Designing a minibinder for a bacterial tautomerase-like protein

The target is a bacterial protein containing a 4-oxalocrotonate tautomerase-like domain. Its site is a helical surface that mixes small and nonpolar side chains with charged ones.

Target sequence: MPIVEVHLVEGAHTPTQLAGLLTGLSARYAEVLDSPLSRIRAYLTLHEPGHWSTGGEPGVPAPYFTAIVLAGRPAEQRHRLLAAFTDVVVDVLGVDREVVRGRIIQVDPDDWGIGGVPASAARRAEIAARES

Starting binder, 94 residues: SEIDERVEKASPDELLLIAYQSLASKDKEDVEFGYKAAKKSLEFAKKNYERMKKSKNPNESKIRITKAFIEAFKIWIKELEKKLKEFEEEEKKQ

Backbone model:
Amino acid sequence: MPIVEVHLVEGAHTPTQLAGLLTGLSARYAEVLDSPLSRIRAYLTLHEPGHWSTGGEPGVPAPYFTAIVLAGRPAEQRHRLLAAFTDVVVDVLGVDREVVRGRIIQVDPDDWGIGGVPASAARRAEIAARES
Amino acid sequence: SEIDERVEKASPDELLLIAYQSLASKDKEDVEFGYKAAKKSLEFAKKNYERMKKSKNPNESKIRITKAFIEAFKIWIKELEKKLKEFEEEEKKQ
């Protein structure tokens, strides 16, 4: 259920760095949230250099991530996610920490589908089954 | 074997990529190569983890990331074993 996407300049990083980034983001995400790794989705969007601007300069790398979590997680945990994702990006891609940006998007459980069922309902059914 | 020799000589970066790409491959030889690469990657990651924990100035962020990679490699190894078993079962049908 937790999702992280990273926007990168195409060609700025090696295939190994991209594989390591997806792997490291997924694992740290699971650790910080205390979530099974199987629930984590991570993907990249690669932009041609001419379709990317940093400070008005085409193709200058400046990784940008967005992450989606269900609303209700404490701010301290969300702040740890921001730090953890930045750490992985810097460590794996070797970019300057100062150029990395990212955000956490919180989603209402009523508006998040799990197999077509709202998370608010899917969690309710799971709890009820355990109490039987 | 030739795969064993290639794995032994490969750099850590090469091993990571081979293992990662093999998870999506339908080619038995790719999966076999990736399985051995993942096992070697796990070996390197465990050694690096222990070395970093013994450092005078431990980098906690790098230690956490390395531990995260160790867990990921364990998962990859299990998945690649499953794929190899599926190839063996399919070969028995032919």
């Amino acid at each position: 259920m937790p999702i992280v996407e990273v926007h990168l300049v195409e060609g700025a990083h090696t295939p190994t760095q991209l594989a390591g980034l997806l792997t490291g983001l997924s694992a740290r995400y699971a650790e910080v949230l205390d979530s099974p790794l199987s629930r984590i989705r991570a993907y990249l969007t690669l932009h041609e250099p001419g379709h990317w601007s940093t400070g008005g300069e085409p193709g200058v790398p400046a990784p940008y991530f967005t992450a989606i979590v269900l609303a209700g997680r404490p701010a301290e945990q969300r702040h740890r996610l921001l730090a953890a994702f930045t750490d992985v990006v810097v460590d794996v891609l070797g970019v300057d920490r100062e150029v990395v940006r990212g955000r956490i998007i919180q989603v209402d459980p009523d508006d998040w589908g799990i197999g077509g069922v709202p998370a608010s309902a899917a969690r309710r059914a799971e709890i009820a089954a355990r109490e039987s | 074997s030739e795969i064993d020799e290639r794995v032994e000589k490969a750099s850590p970066d090469e091993l990571l990529l081979i293992a990662y790409q093999s998870l999506a491959s339908k080619d038995k030889e790719d999966v076999e190569f990736g399985y051995k690469a993942a096992k070697k990657s796990l070996e390197f990651a465990k050694k690096n983890y222990e070395r970093m924990k013994k450092s005078k100035n431990p980098n906690e962020s790098k230690i956490r990331i390395t531990k995260a990679f160790i867990e990921a490699f364990k998962i990859w190894i299990k998945e690649l074993e499953k794929k190899l078993k599926e190839f063996e079962e399919e070969e028995k049908k032919q």

Nothing here rests on a binding experiment: every structure and every outcome is computed.

Initially, the binder's helix 2 lies against target Pro15, Thr16 and Ala19. Its helix 4 runs from target Asp87 and Asp91, across Gly20, Thr23 and Gly24, to Leu37. Each candidate makes replacements in the incumbent, the best binder so far, and is compared with it.

1. What happens with Tyr20Ile in helix 2, plus Arg64Tyr and Phe69Asn in helix 4? Prediction: affinity falls sharply. In the incumbent, Tyr20 rests on target Ala19, Arg64 on target Arg28, and Phe69 on target Gly20, Thr23 and Gly24. The candidate has no reliable placement, so its contacts are unknown. Asparagine may be too small and polar to cover the phenylalanine's patch, but the three effects cannot be separated.

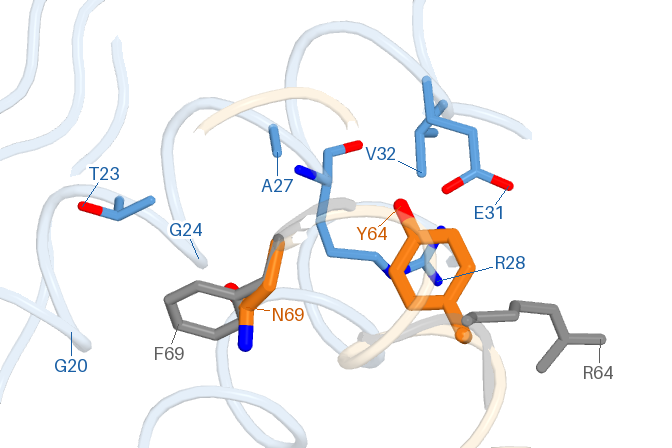
Arg64Tyr and Phe69Asn laid onto the incumbent's pose near target Gly24 and Arg28, with old side chains gray, new ones orange and target residues blue. The close-ups each come from a single predicted structure, whose polar contacts are dashed; the text goes by what most predictions agree on, which may be fewer bonds.

2. How do Ala68Leu and Phe69Tyr, neighbors in helix 4, fare together? Prediction: the calculation disfavors the pair. Ala68 originally sits against target Ala27 and Arg28, beside the Phe69 patch. Both replacements add bulk, which could crowd a close fit, although the modelled complex is too uncertain to show this.

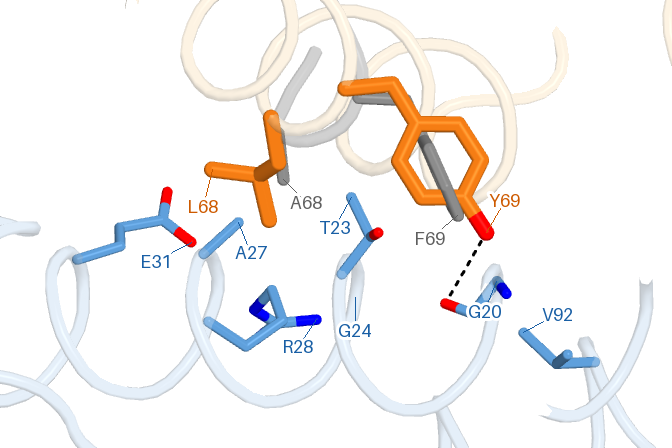
Phe69Tyr and Ala68Leu with target Gly20, Thr23, Gly24, Ala27 and Arg28.

3. What does Ile65Thr do on its own in helix 4? Prediction: affinity rises greatly. Isoleucine lies against target Asp87, Val88 and Asp91, whereas threonine concentrates on Asp91 and hydrogen-bonds to it. A hydroxyl plausibly suits this acidic spot better than a hydrocarbon.

The neighbors adjust too. Binder Ser61 gains a hydrogen bond to target Asp91, binder Lys62 trades its salt bridge with that residue for a backbone hydrogen bond, and binder Arg64 forms a salt bridge with target Asp87. Binder Ala68 loses contact with target Ala27. This candidate becomes the incumbent.

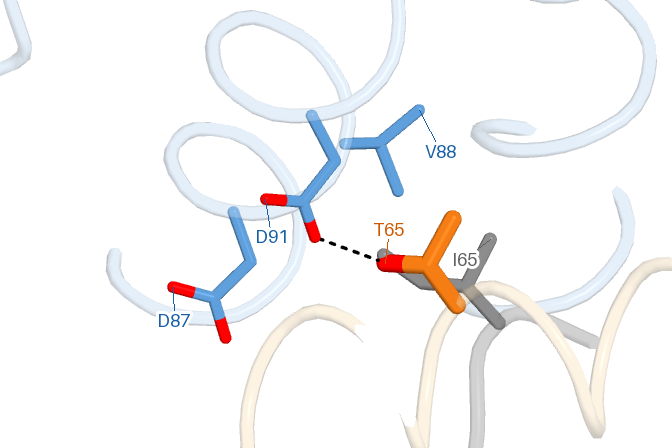
Ile65Thr with target Asp87, Val88 and Asp91.

4. What follows from combining Tyr20Phe, Arg64Glu and Ala68Gly? Prediction: the calculation strongly disfavors them. Phe20 keeps target Ala19 and adds Leu22, while Gly68 gives up target Arg28 and only grazes Ala27. Glu64 removes the like-charge pairing with target Arg28, but loses the salt bridge to target Asp87 and approaches the equally negative target Glu31. The charge reversal is a plausible cause, and a reminder to check every charged neighbor.

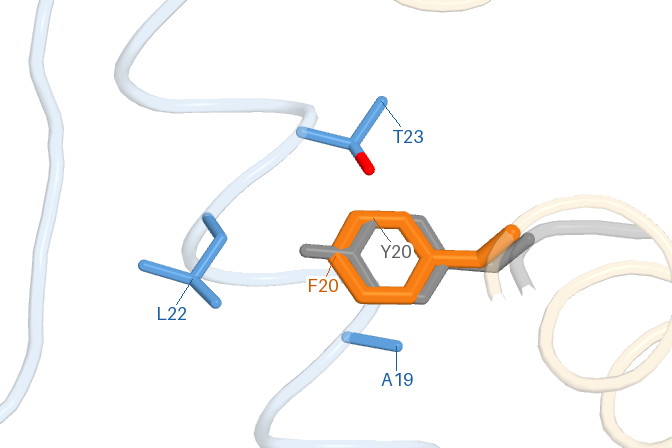
Tyr20Phe with target Ala19, Leu22 and Thr23.

5. Where do Asp13Asn, Tyr20Trp and Phe69Leu take the design? Prediction: affinity drops steeply. Asn13 still touches target Thr16 but lacks the earlier backbone hydrogen bond, and Trp20 reaches target Leu22 as well as Ala19. Phe69 covers target Gly20, Thr23, Gly24 and Val92 in the incumbent, yet Leu69 keeps only Thr23. Binder Thr65 gains a hydrogen bond to target Arg28, while Ser61 and Lys62 lose theirs to target Asp91. Glycines leave a shallow surface that a flat ring may fill better than leucine.

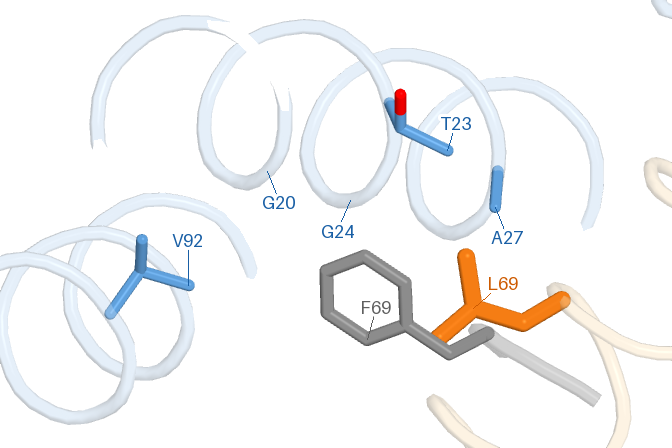
Phe69Leu with target Gly20, Thr23, Gly24 and Val92.

6. How does helix 4 respond to Ser61Tyr, Lys62Arg and Arg64Asp? Prediction: a large loss of affinity. The original residues supply hydrogen bonds to target Asp87 and Asp91 and the salt bridge to Asp87. No dependable pose emerges for the candidate. Putting an acid where that bridge forms may contribute, as may replacing the serine with a large ring.

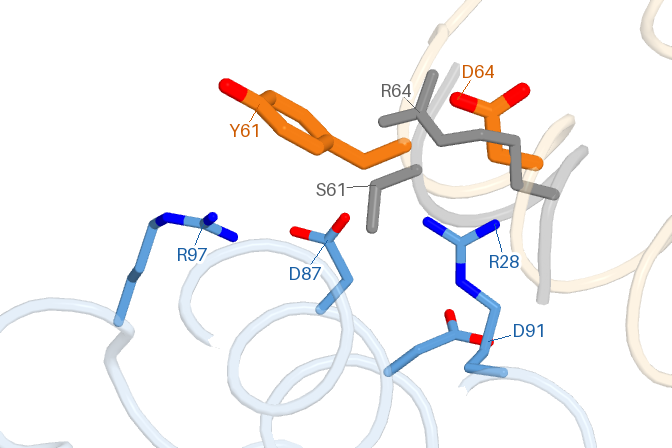
Ser61Tyr and Arg64Asp with target Arg28, Asp87, Asp91 and Arg97.

7. What is the effect of Ser61Thr alone? Prediction: it is heavily disfavored by the calculation. Serine hydrogen-bonds to both target Asp87 and Asp91; threonine merely rests against Asp87, and binder Lys62 no longer packs against Asp91. The hydroxyl is still present, so the added methyl group probably prevents it from taking the same orientation.

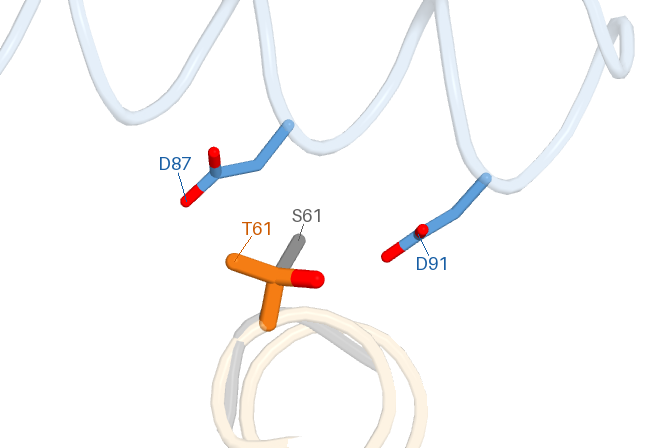
Ser61Thr with target Asp87 and Asp91.

8. What comes of Asp13Tyr with Arg64Gln and Phe69Gln? Prediction: affinity declines severely. The replacements affect the contact with target Thr16, the salt bridge to target Asp87 and the patch around target Gly24. Glutamine offers neither arginine's charge nor phenylalanine's nonpolar face, but without a trustworthy pose the explanation stays tentative.

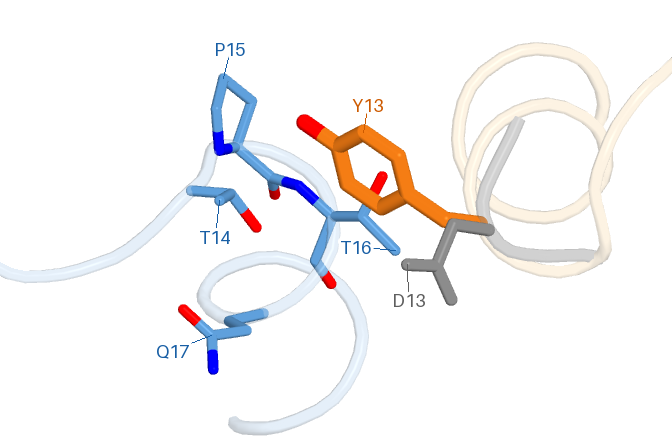
Asp13Tyr laid onto the incumbent's pose beside target Pro15, Thr16 and Gln17.

9. And what about Ser61Gly? Prediction: affinity falls. Glycine cannot make the serine's side-chain hydrogen bonds and only brushes target Asp87 and Asp91. Binder Lys62 also loses its backbone hydrogen bond, and Arg64 its salt bridge. Together with candidate 7, this suggests that the position needs a well-placed hydroxyl, with small size alone being insufficient.

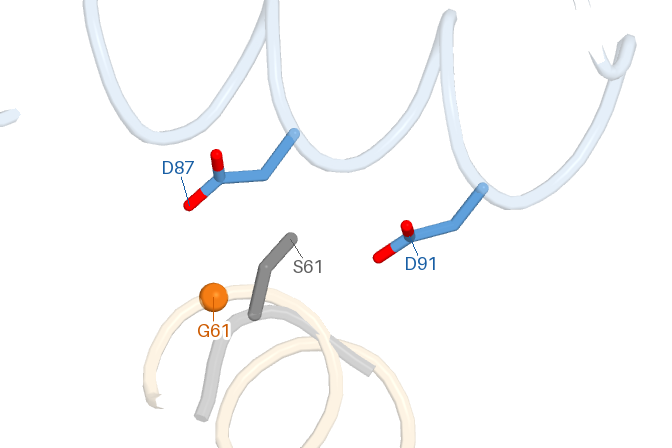
Ser61Gly with target Asp87 and Asp91.

10. How do Glu71Phe and Lys93Ala, both in helix 4, compare with the incumbent? Prediction: the calculation favors them. Neither original residue touches the target consistently. Phe71 now lies on target Ala27, while Ala93 makes no lasting contact. Binder Ile75 picks up target Leu37, and Lys62 stops packing against target Asp91. Extra nonpolar coverage is the likeliest explanation, although neither replacement is tested alone. Both carry forward in the new incumbent.

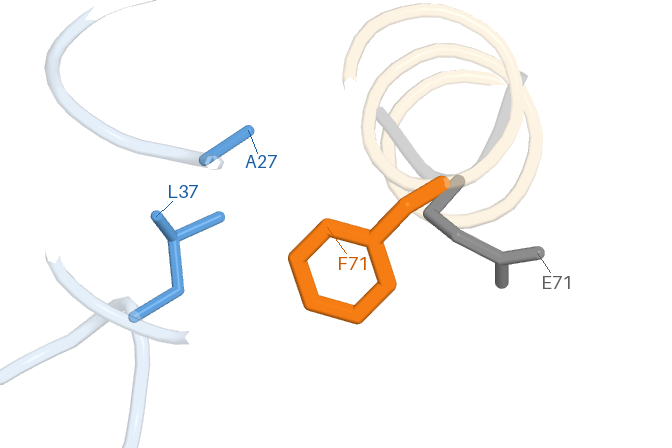
Glu71Phe with target Ala27 and Leu37.

11. What results from Leu16Lys paired with Phe69Val? Prediction: affinity is much lower. Binder Leu16, in helix 2, touches target Thr16 in the incumbent, and Phe69 spans the patch from target Gly20 to Val92. The candidate cannot be positioned with confidence. Valine may be too short for that patch, and lysine brings a charge to a previously nonpolar position.

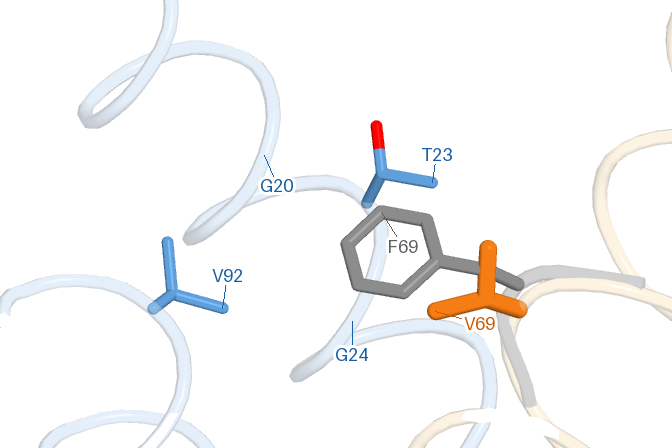
Phe69Val laid onto the incumbent's pose among target Gly20, Thr23, Gly24 and Val92.

12. What does Leu16Phe do by itself? Prediction: affinity is essentially unchanged. The side chain moves from target Thr16 to Ala19, Gly20 and Thr23. The ring fits against these small residues, yet the wider contact brings no computed advantage, and the incumbent stays.

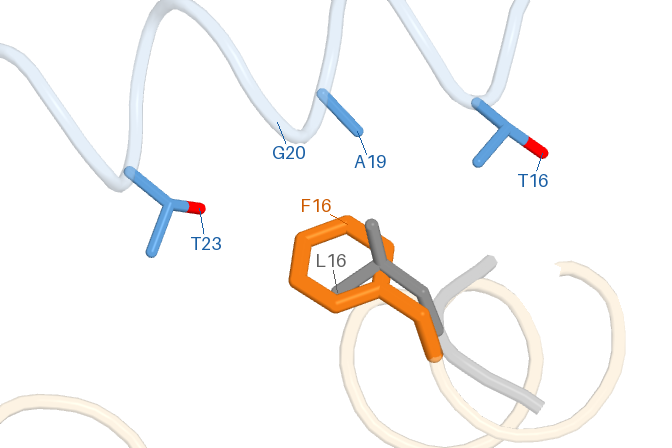
Leu16Phe with target Thr16, Ala19, Gly20 and Thr23.

13. How does the design take Tyr20Trp, Ala68Gly and Glu81Lys? Prediction: affinity holds about level. Trp20 adds target Leu22 to the Ala19 contact. Gly68 loses target Arg28 and scarcely meets Ala27, and binder position 81 has no steady contact before or after. The replacements may be individually harmless or may offset one another. None is kept.

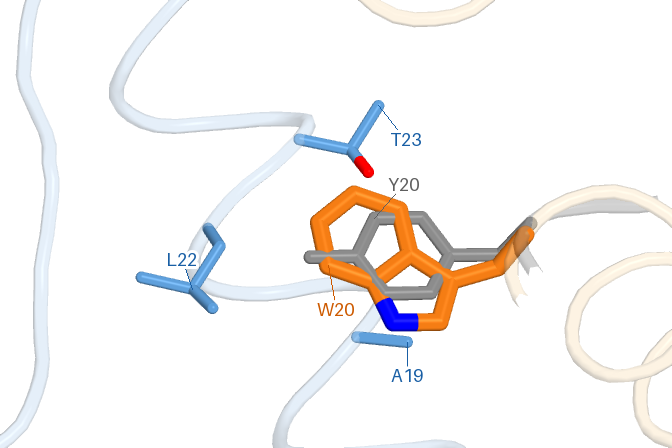
Tyr20Trp with target Ala19, Leu22 and Thr23.

14. What happens when Leu16Phe, Ala68Gly and Ile75Glu come together? Prediction: affinity rises. Phe16 again covers target Ala19, Gly20 and Thr23, and Gly68 only skims target Ala27 and Arg28. Glu75 lies against target Leu37, as isoleucine does, presumably through its methylene groups. Binder Asp13 loses its backbone hydrogen bond to target Thr16.

These contacts do not clearly explain the gain. Glu75 is the ingredient absent from candidates 12 and 13, but the combination could equally be responsible. All three replacements pass into the new incumbent.

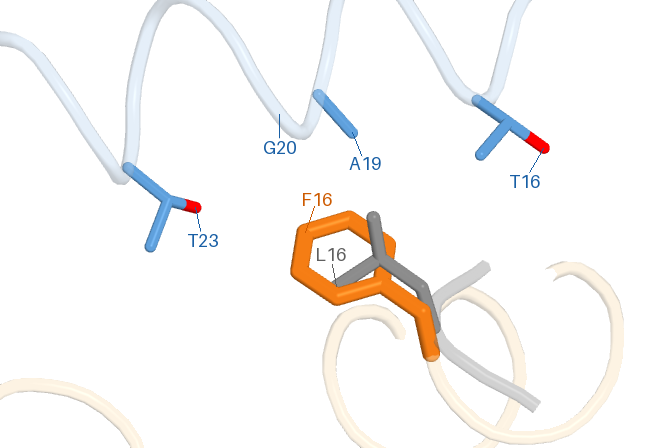
Leu16Phe with target Thr16, Ala19, Gly20 and Thr23.

15. What is the outcome of Tyr20Trp with Asn48Arg? Prediction: the calculation has no real preference. Tryptophan once more extends from target Ala19 to Leu22, while binder position 48, in helix 3, has no stable target contact with either side chain. A larger ring at position 20 seems tolerated, which points to the other replacements for the loss in candidate 5. The incumbent remains.

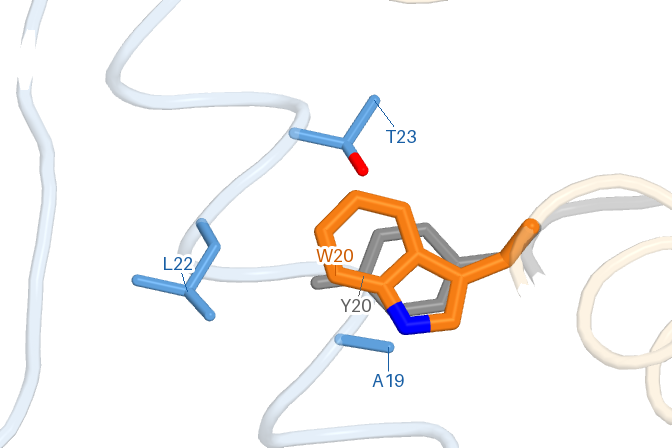
Tyr20Trp with target Ala19, Leu22 and Thr23.

16. How do Tyr20Leu and Ser61Lys perform? Prediction: this pair lowers affinity. Leu20 hardly reaches target Ala19, on which tyrosine rests. Lysine might look like a natural partner for the target's aspartates, but Lys61 loses both of the serine's hydrogen bonds. It lies against target Asp87 and Arg97, close to the latter's positive charge. Either replacement could account for the decline.

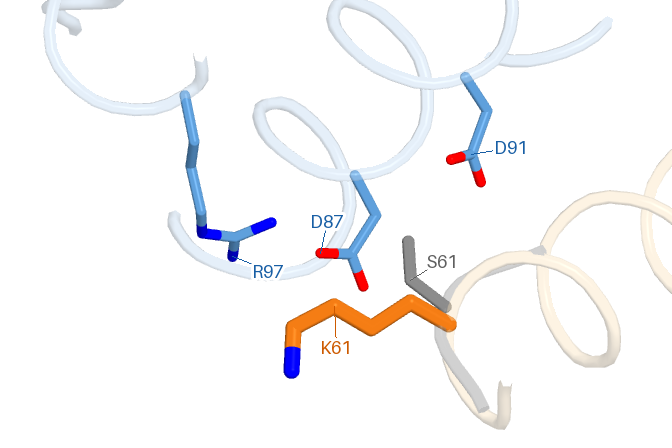
Ser61Lys with target Asp87, Asp91 and Arg97.

17. What do Tyr20Val and Glu75Leu do in combination? Prediction: the calculation disfavors them by a wide margin. Val20 loses steady contact with target Ala19, probably because it is too short. Leu75 keeps the glutamate's contact with target Leu37, but binder Phe71 comes away from target Ala27. Both helices thus lose contacts, and the cost cannot be assigned to one replacement.

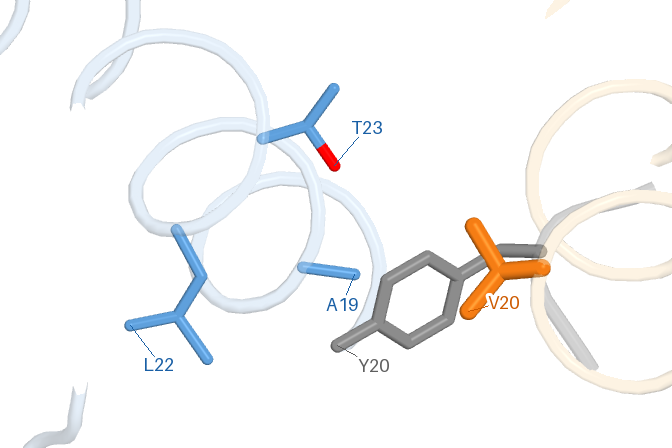
Tyr20Val with target Ala19, Leu22 and Thr23.

18. What does Ser61Tyr do in isolation? Prediction: affinity goes down. The ring lies on target Asp87 and Val90, and binder Thr65 gains contact with target Val88, but the serine's hydrogen bonds to both aspartates disappear. Tyrosine's hydroxyl is presumably too far from the backbone to substitute, and the added packing does not appear to compensate.

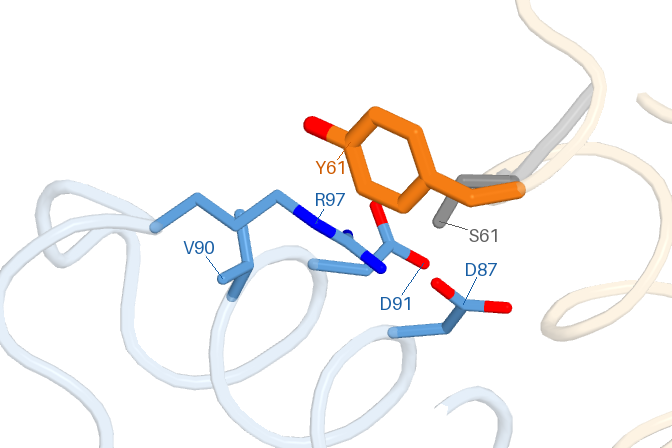
Ser61Tyr with target Asp87, Val90, Asp91 and Arg97.

The best design overall is candidate 14, which carries Leu16Phe, Ile65Thr, Ala68Gly, Glu71Phe, Ile75Glu and Lys93Ala. Its predicted affinity is far above that of the starting binder, and its interface is modelled with confidence.

Final sequence: SEIDERVEKASPDELFLIAYQSLASKDKEDVEFGYKAAKKSLEFAKKNYERMKKSKNPNESKIRTTKGFIFAFKEWIKELEKKLKEFEEEEKAQ

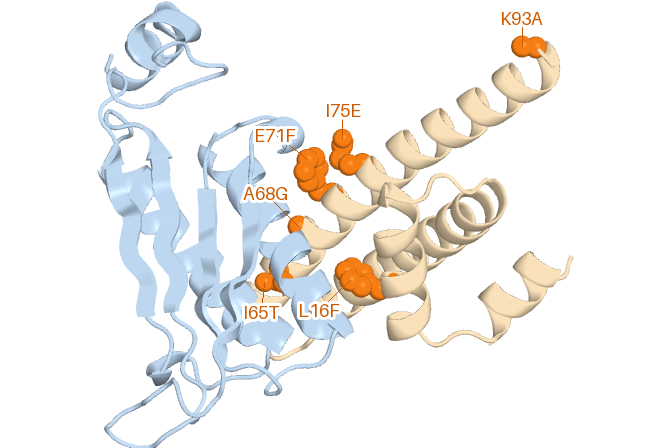
The whole final complex, with the target pale blue, the binder pale orange and side chains that differ from the start as orange spheres.

What does this target want from a binder? The predictions most clearly favor small hydroxyl side chains facing its Asp87 and Asp91: serine at binder position 61 and threonine at 65, both supported by single replacements. They also appear to favor binder Arg64, which bridges to target Asp87 despite lying near target Arg28.

Over the target's small residues, the predictions lean toward aromatic rings. Binder Phe69 covers target Gly20, Thr23, Gly24 and Val92, with binder Trp76 also on Thr23. Binder Phe71 covers target Ala27 and Leu37, and tyrosine or tryptophan at binder position 20 reaches target Ala19. Position 16 accepts leucine or phenylalanine, while Gly68 and Glu75 are favored only as part of a combination.

The calculation argues against replacing Ser61, even with threonine. It also discourages removing the positive charge at 64, exchanging Phe69, or putting an aliphatic side chain at 20, though those three warnings all rest on candidates with more than one replacement.